Designing a minibinder against an ArpU family transcriptional regulator

The target is an ArpU family transcriptional regulator from Liquorilactobacillus satsumensis, possibly a single domain of it.

Target sequence: MLLDELNEEKTIQNVNTLLENYDRLKRIAHSSLDLKSPKFDDMPKAQSIKNPSEEKIVRRLQAKQEFDAINKSIENLPGEHGRYRYILKQLYIYRTRPVEKIYRELHIEKDAYSKLKREALLAFAESFLIEDLLDWSPKTEIEQKSDRI

Starting binder sequence: DDELERLLRRLARAPRVSPAGKFEVLRAARRAGLISRRLYRAARRFLRRKHADGADDEAFRVFRYLLRFIMRRLRQ

Co-folded model of the target and the binder:
């Protein structure tokens, strides 16, 4: 074959790993959104002595970039009536509803919900711009060796 | 006149604000030892992404924060 098939399971793992960190990224990025450096023309005298470390600034920039990219990708998810967006927001952003309530509000059965959730996660991976969540490996190197049989 | 003020004047001599101007300031700050390579790369990556997304107001706010950090170090 000229191209490997998408490894959907590993792709979904990569997405899930990222989205499980949403609350942590939000907290760090919220700190950055409140980058309350004193105003240039209104800086309190004593507070100018304490500068954030470069490592803190780097962490804040990276977290804000990830957080903003996650929100943008979720808002731009394709699909009819925003069902992908609804599912991912309920699962990873709001996290207040049991799965049962989620699919009942969508007026679908559990199996259809599981399919939509899988589709939403893969669609997120396809649209996510700041890092590659797609996994094209057909198998691990060990699994590739076993395929020679 | 200090070195940072000269850099700002050189980059702002036109009425136009550009992403390249921001990157030139960051490079100059790195060469002067006012920011590390790690901070320079993180800031460059962030600003490039924000400019690519058309989020120029946010790019400017973050650049202004970084510039203030640079200016504090320049004054020390």

Every structure and outcome described here is a computational prediction, and none comes from an experiment.

1. The first candidate makes the mutation K50R in helix 3 of the binder, where the lysine forms a salt bridge with target D68. It ranks lower than the starting design, which remains the best design so far. Arginine keeps the salt bridge and also lies against D68, so the contacts do not explain the decline.

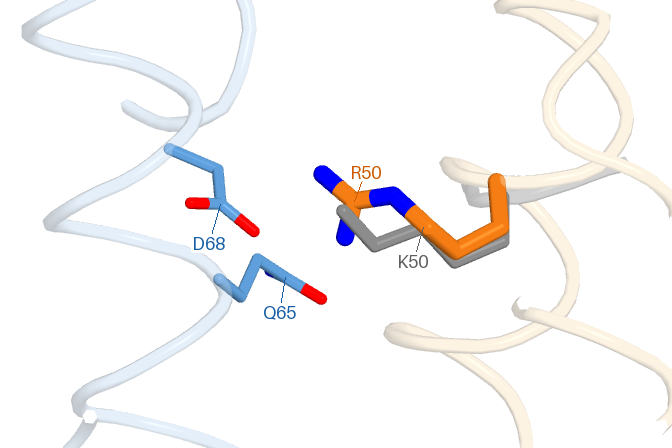
K50R beside target Q65 and D68, with the old side chain in gray, the new one in orange and target residues in blue. Here and below, any dashes link polar atoms that lie close in one sampled model; some don't hold up in repeat predictions, and the text doesn't count them.

2. R72K changes a helix 4 arginine that has no consistent contact with the target. The mutation is predicted to be tolerated, without gain, and is not kept. The lysine hydrogen-bonds to target N51, a reminder that an added bond need not make a better design.

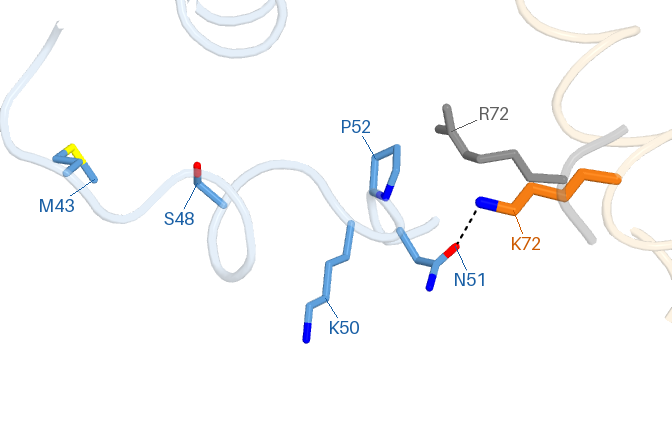
R72K with target M43, S48, K50, N51 and P52.

3. F46S replaces a helix 3 phenylalanine that rests on target L61, K64 and Q65. The modelled interface deteriorates sharply, and the starting design stands. The binder can no longer be placed reliably on the target. The ring probably buries the leucine and the hydrocarbon stems of its polar neighbours, which a small serine cannot cover.

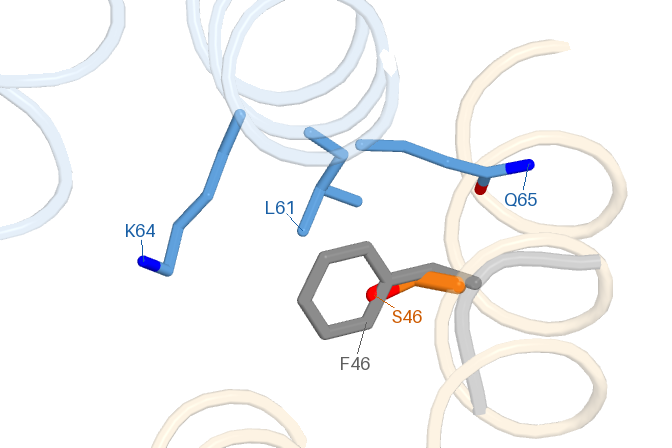
F46S overlaid on the earlier pose, with target L61, K64 and Q65.

4. In L39I+E58D, the binder's helix 3 leucine sits against target E54, I57 and V58, while its helix 4 glutamate pairs with target K64 and lies near the like-charged D68. The predicted effect is strongly negative, and the pair is dropped. No dependable pose emerges. Both changes look conservative, but isoleucine branches closer to the backbone and aspartate has less reach, so either could spoil a close fit.

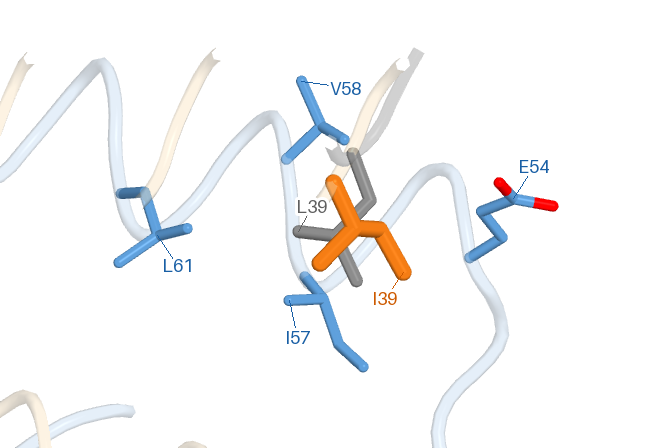
L39I with target E54, I57, V58 and L61.

5. L39N+E58Q revisits the leucine on the target's I57/V58 patch and the glutamate paired with target K64. This candidate ranks far lower and is discarded. Its position on the target is uncertain. Asparagine brings a polar group to a greasy surface and glutamine removes the salt bridge's negative charge, but their effects cannot be separated.

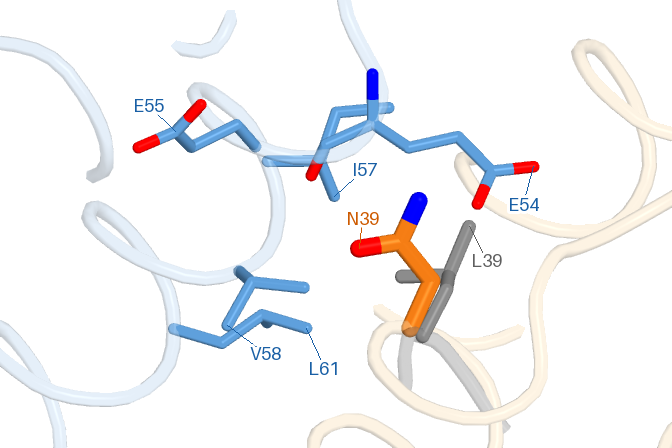
L39N overlaid on the earlier pose, with target E54, E55, I57, V58 and L61.

6. F46K+M71V changes the ring lying over target L61, K64 and Q65, along with a helix 4 methionine that makes no regular contact. The combination is predicted to be very damaging and is not retained. The model finds no convincing placement. Losing the ring may be enough, as with F46S, and lysine would put a positive charge near target K64, though M71V could contribute.

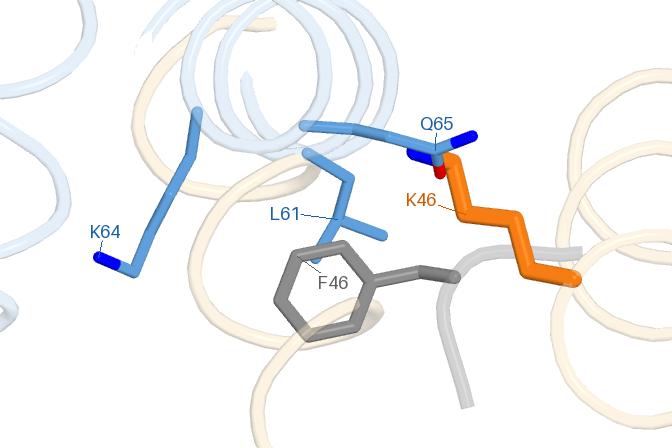
F46K overlaid on the earlier pose, with target L61, K64 and Q65.

7. F46T+F69H alters the same ring and a helix 4 phenylalanine that leans on target E54 and I57. The modelled interface deteriorates greatly, so the starting design stays. The pose becomes unreliable. Threonine is smaller than phenylalanine and histidine more polar, so hydrophobic burial plausibly suffers at both sites, although F69H is not tested alone.

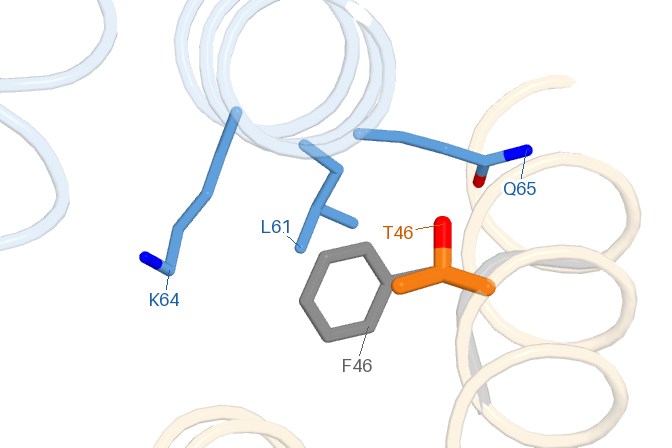
F46T overlaid on the earlier pose, with target L61, K64 and Q65.

8. E58G+R72Y replaces the binder's salt-bridge partner for target K64 and the arginine with no consistent contact. The candidate ranks much lower and is set aside. No trustworthy complex is predicted. Glycine removes the charge and tends to destabilize helices, making it a reasonable suspect, but the bulky tyrosine cannot be cleared.

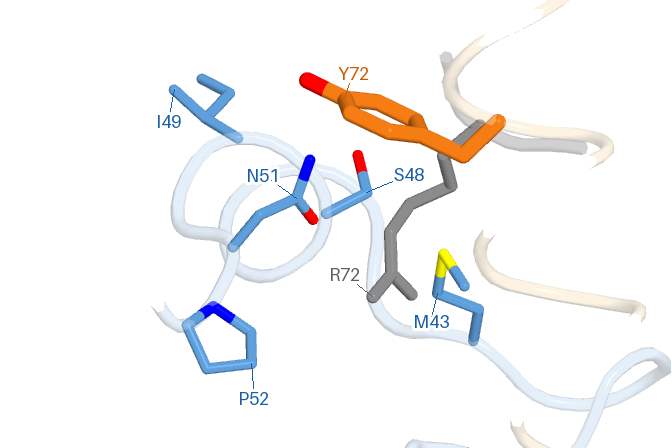
R72Y overlaid on the earlier pose, with target M43, S48, I49, N51 and P52.

9. R45Q changes a helix 3 arginine that only grazes target Q65. The predicted effect is neutral, leaving the starting design as the best design so far. Glutamine settles more fully against Q65 without a clear benefit, which suggests that the positive charge here is dispensable.

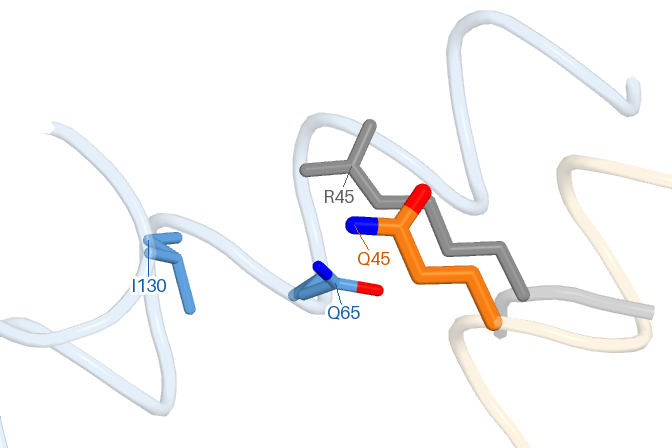
R45Q with target Q65 and I130.

10. R64M replaces a helix 4 arginine that has no lasting contact with the target. The modelled interface improves, and this candidate becomes the best design so far. The pose shifts and the methionine nestles against target L35, F40, M43 and P44. Binder F60, L67 and F69 also gain contacts, with target P38, P44 and N51 respectively. A flexible nonpolar side chain probably suits this hydrophobic stretch better than a charged one.

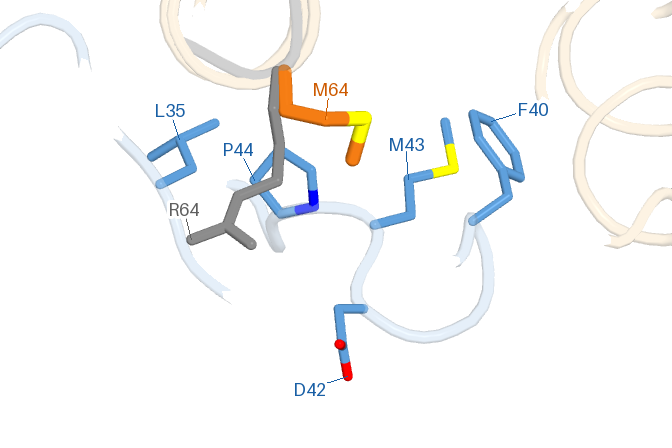
R64M with target L35, F40, D42, M43 and P44, the old binder overlaid on the new pose.

11. H51Q+L74R, made on the R64M design, changes residues in helices 3 and 4, neither of which steadily touches the target. The predicted effect is heavily negative, and neither is kept. The binder loses its well-defined placement. The contacts offer no explanation, although disturbance of the binder's own fold is possible.

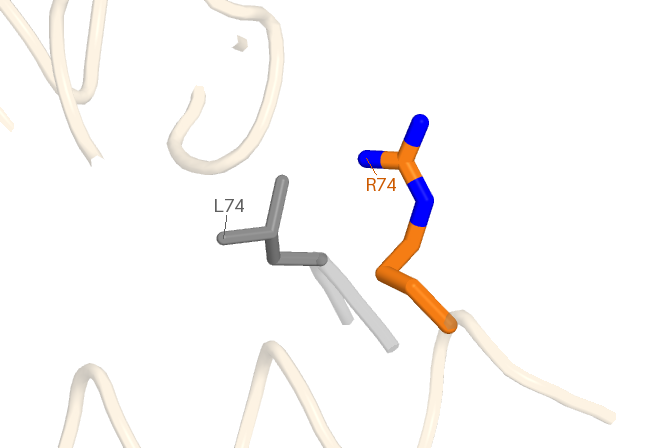
L74R overlaid on the earlier pose, with no target residue near enough to draw.

12. D53I+E58H replaces acidic residues in helices 3 and 4 that form salt bridges with target K72 and K64, respectively. The pair is predicted to be severely damaging, and the R64M design stands. The complex has no reliable pose. Leaving these lysines without their acidic partners is a likely cause, though neither mutation can be blamed individually.

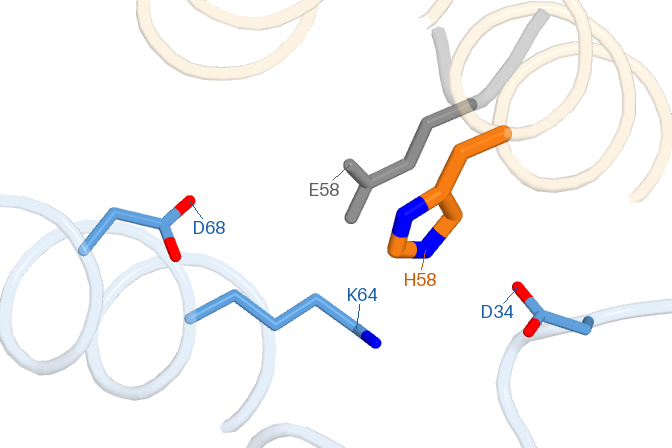
E58H with target D34, K64 and D68.

13. R49F+R61D changes a helix 3 arginine close to the like-charged target K72 and a helix 4 arginine that brushes target L33, L35 and K36. The pair is predicted to be advantageous, and both mutations join R64M in the best design so far. F49 lies against target Q65, D68, A69 and I130, while D61 only skims target L35 and S37. Elsewhere, binder R72 trades packing on target N51 for a hydrogen bond, and binder R45 and L67 lose their packing on target Q65 and P44. Replacing repulsion with a buried ring is an attractive explanation, but this candidate cannot divide the credit.

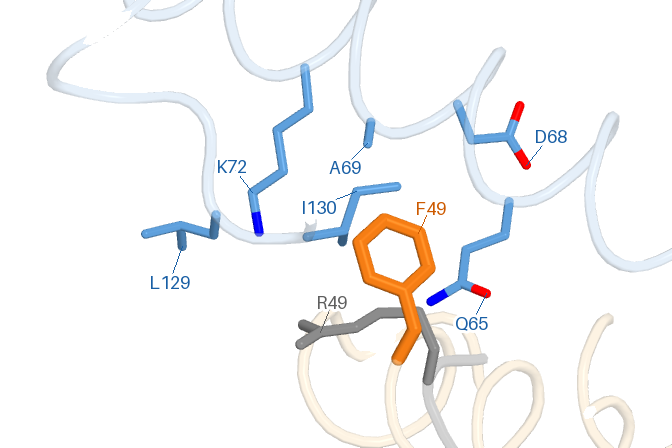
R49F with target Q65, D68, A69, K72, L129 and I130.

14. L67D changes a helix 4 leucine that now has no regular target contact. The candidate ranks far lower and is not carried forward. Aspartate makes no steady contact either, and binder K50 gains packing on target D68, so the contacts do not account for the loss. A charge may be unwelcome in a nonpolar setting, or aspartate may weaken the helix.

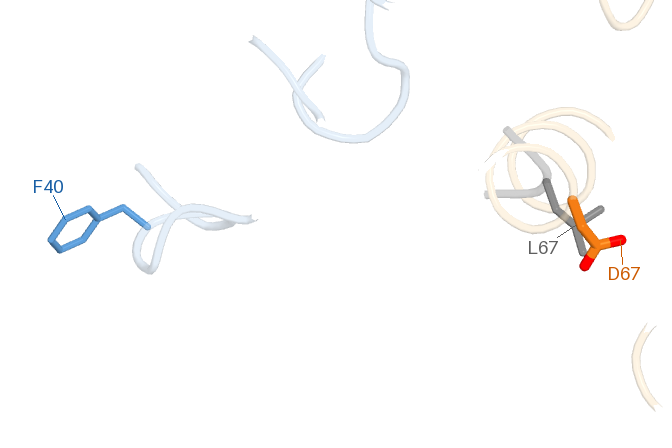
L67D with target F40.

15. R45S returns to the helix 3 arginine, which now lightly touches target Q65 and I130. The predicted effect is positive, and the mutation is added to the best design so far. Serine hydrogen-bonds to Q65. Since glutamine gave no gain here, a short hydroxyl side chain may matter more than removal of the charge, although glutamine was tested before F49 and the other retained mutations arrived.

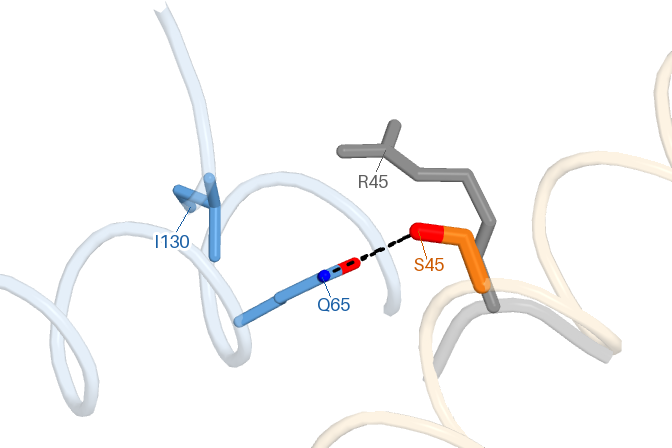
R45S with target Q65 and I130.

16. R72L replaces the helix 4 arginine, which in the current design rests against target N51. The ranking is essentially unchanged, and arginine stays. Leucine makes the same contact. Together with R72K, this suggests that the position needs neither a guanidinium group nor a charge.

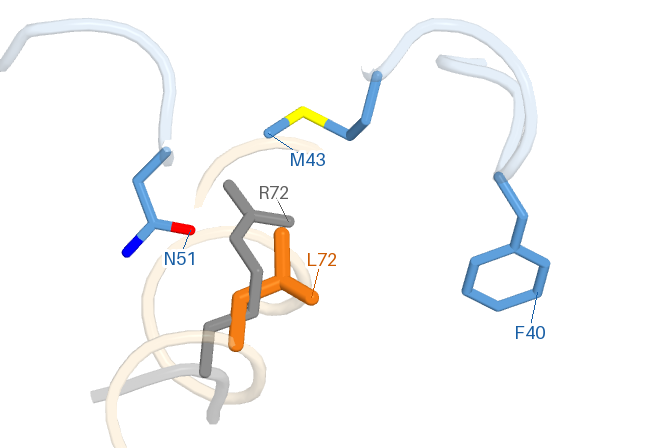
R72L with target F40, M43 and N51.

17. D1S alters the binder's first residue, in a loop with no steady target contact. It is predicted to be tolerated but brings no advantage and is left out. Serine does not engage the target either, as one might expect at a terminus away from the interface.

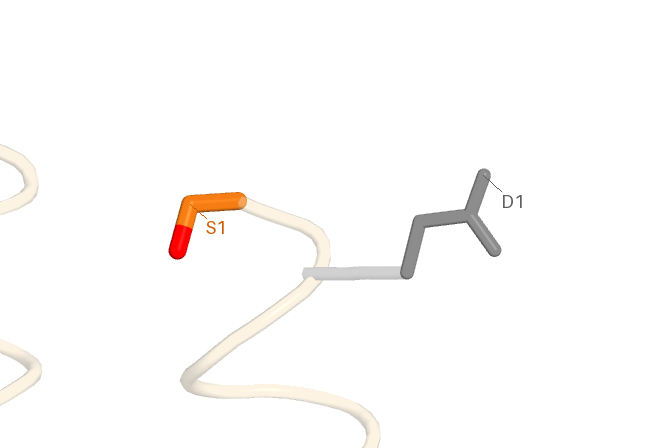
D1S, the old binder overlaid on the new pose, with no target residue near enough to draw.

18. F49K replaces the ring that covers target Q65, D68, A69 and I130. The modelled interface deteriorates markedly, so phenylalanine is retained. The pose shifts, the lysine lies near the like-charged target K72, and binder F46 and D53 lose their packing on target Q65 and K72. This single mutation supports the inference that position 49 prefers a hydrophobic ring to a positive charge, whether lysine or the original arginine.

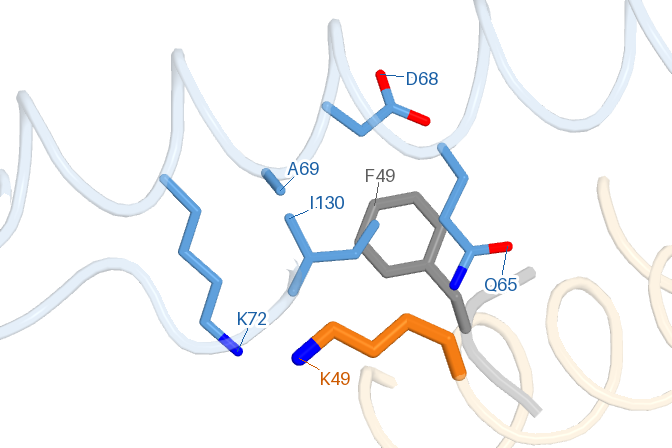
F49K with target Q65, D68, A69, K72 and I130.

19. S36L+A42L changes a loop serine that hydrogen-bonds to target E54, through both backbone and side chain, and a helix 3 alanine that touches target V58. The candidate ranks much lower and is not adopted. No credible pose remains. Leucine lacks the serine's hydroxyl and may be too large for the alanine's space, so either mutation could be responsible.

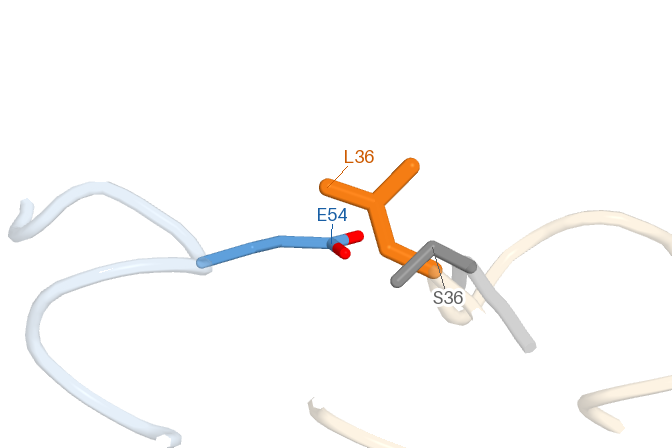
S36L overlaid on the earlier pose, with target E54.

The best design overall comes from candidate 15 and carries R45S+R49F+R61D+R64M. It ranks far higher than the starting design, and its interface is predicted with confidence.

Final binder sequence: DDELERLLRRLARAPRVSPAGKFEVLRAARRAGLISRRLYRAARSFLRFKHADGADDEAFDVFMYLLRFIMRRLRQ

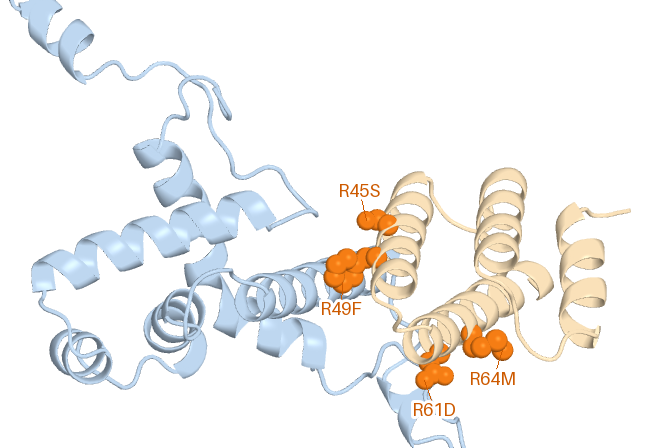
The final complex, with the target in pale blue, the binder in pale orange and the side chains that differ from the start as orange spheres.

The predictions favor a binder that covers the target's helical surface from E54 to K72 with nonpolar side chains. Binder L39, A42, Y65 and F69, helped by R38, cover target I57 and V58. F46 lies over target L61, K64 and Q65, and F49 extends the coverage to target A69 and I130. The rings at 46 and 49 have the clearest support, because single replacements of each are predicted to be very damaging. Methionine is favored over arginine at binder position 64, although its contacts are not among the steady ones in the final model.

Around this core, the models favor matched polar partners: binder S36 and R73 for target E54, a small serine at 45 for target Q65, lysine rather than arginine at 50 for target D68, and the acids D53 and E58 for target K72 and K64. The case for S36, L39, A42, D53, E58 and F69 rests on their contacts and on paired mutations, while R38, Y65 and R73 are never varied. Binder positions 1 and 72 accept the single changes tried.

The predictions argue against small or charged residues at binder position 46, a positive charge at 49 and aspartate at 67. They also counsel against assuming that a conservative mutation, or one at a residue that does not touch the target, will be harmless.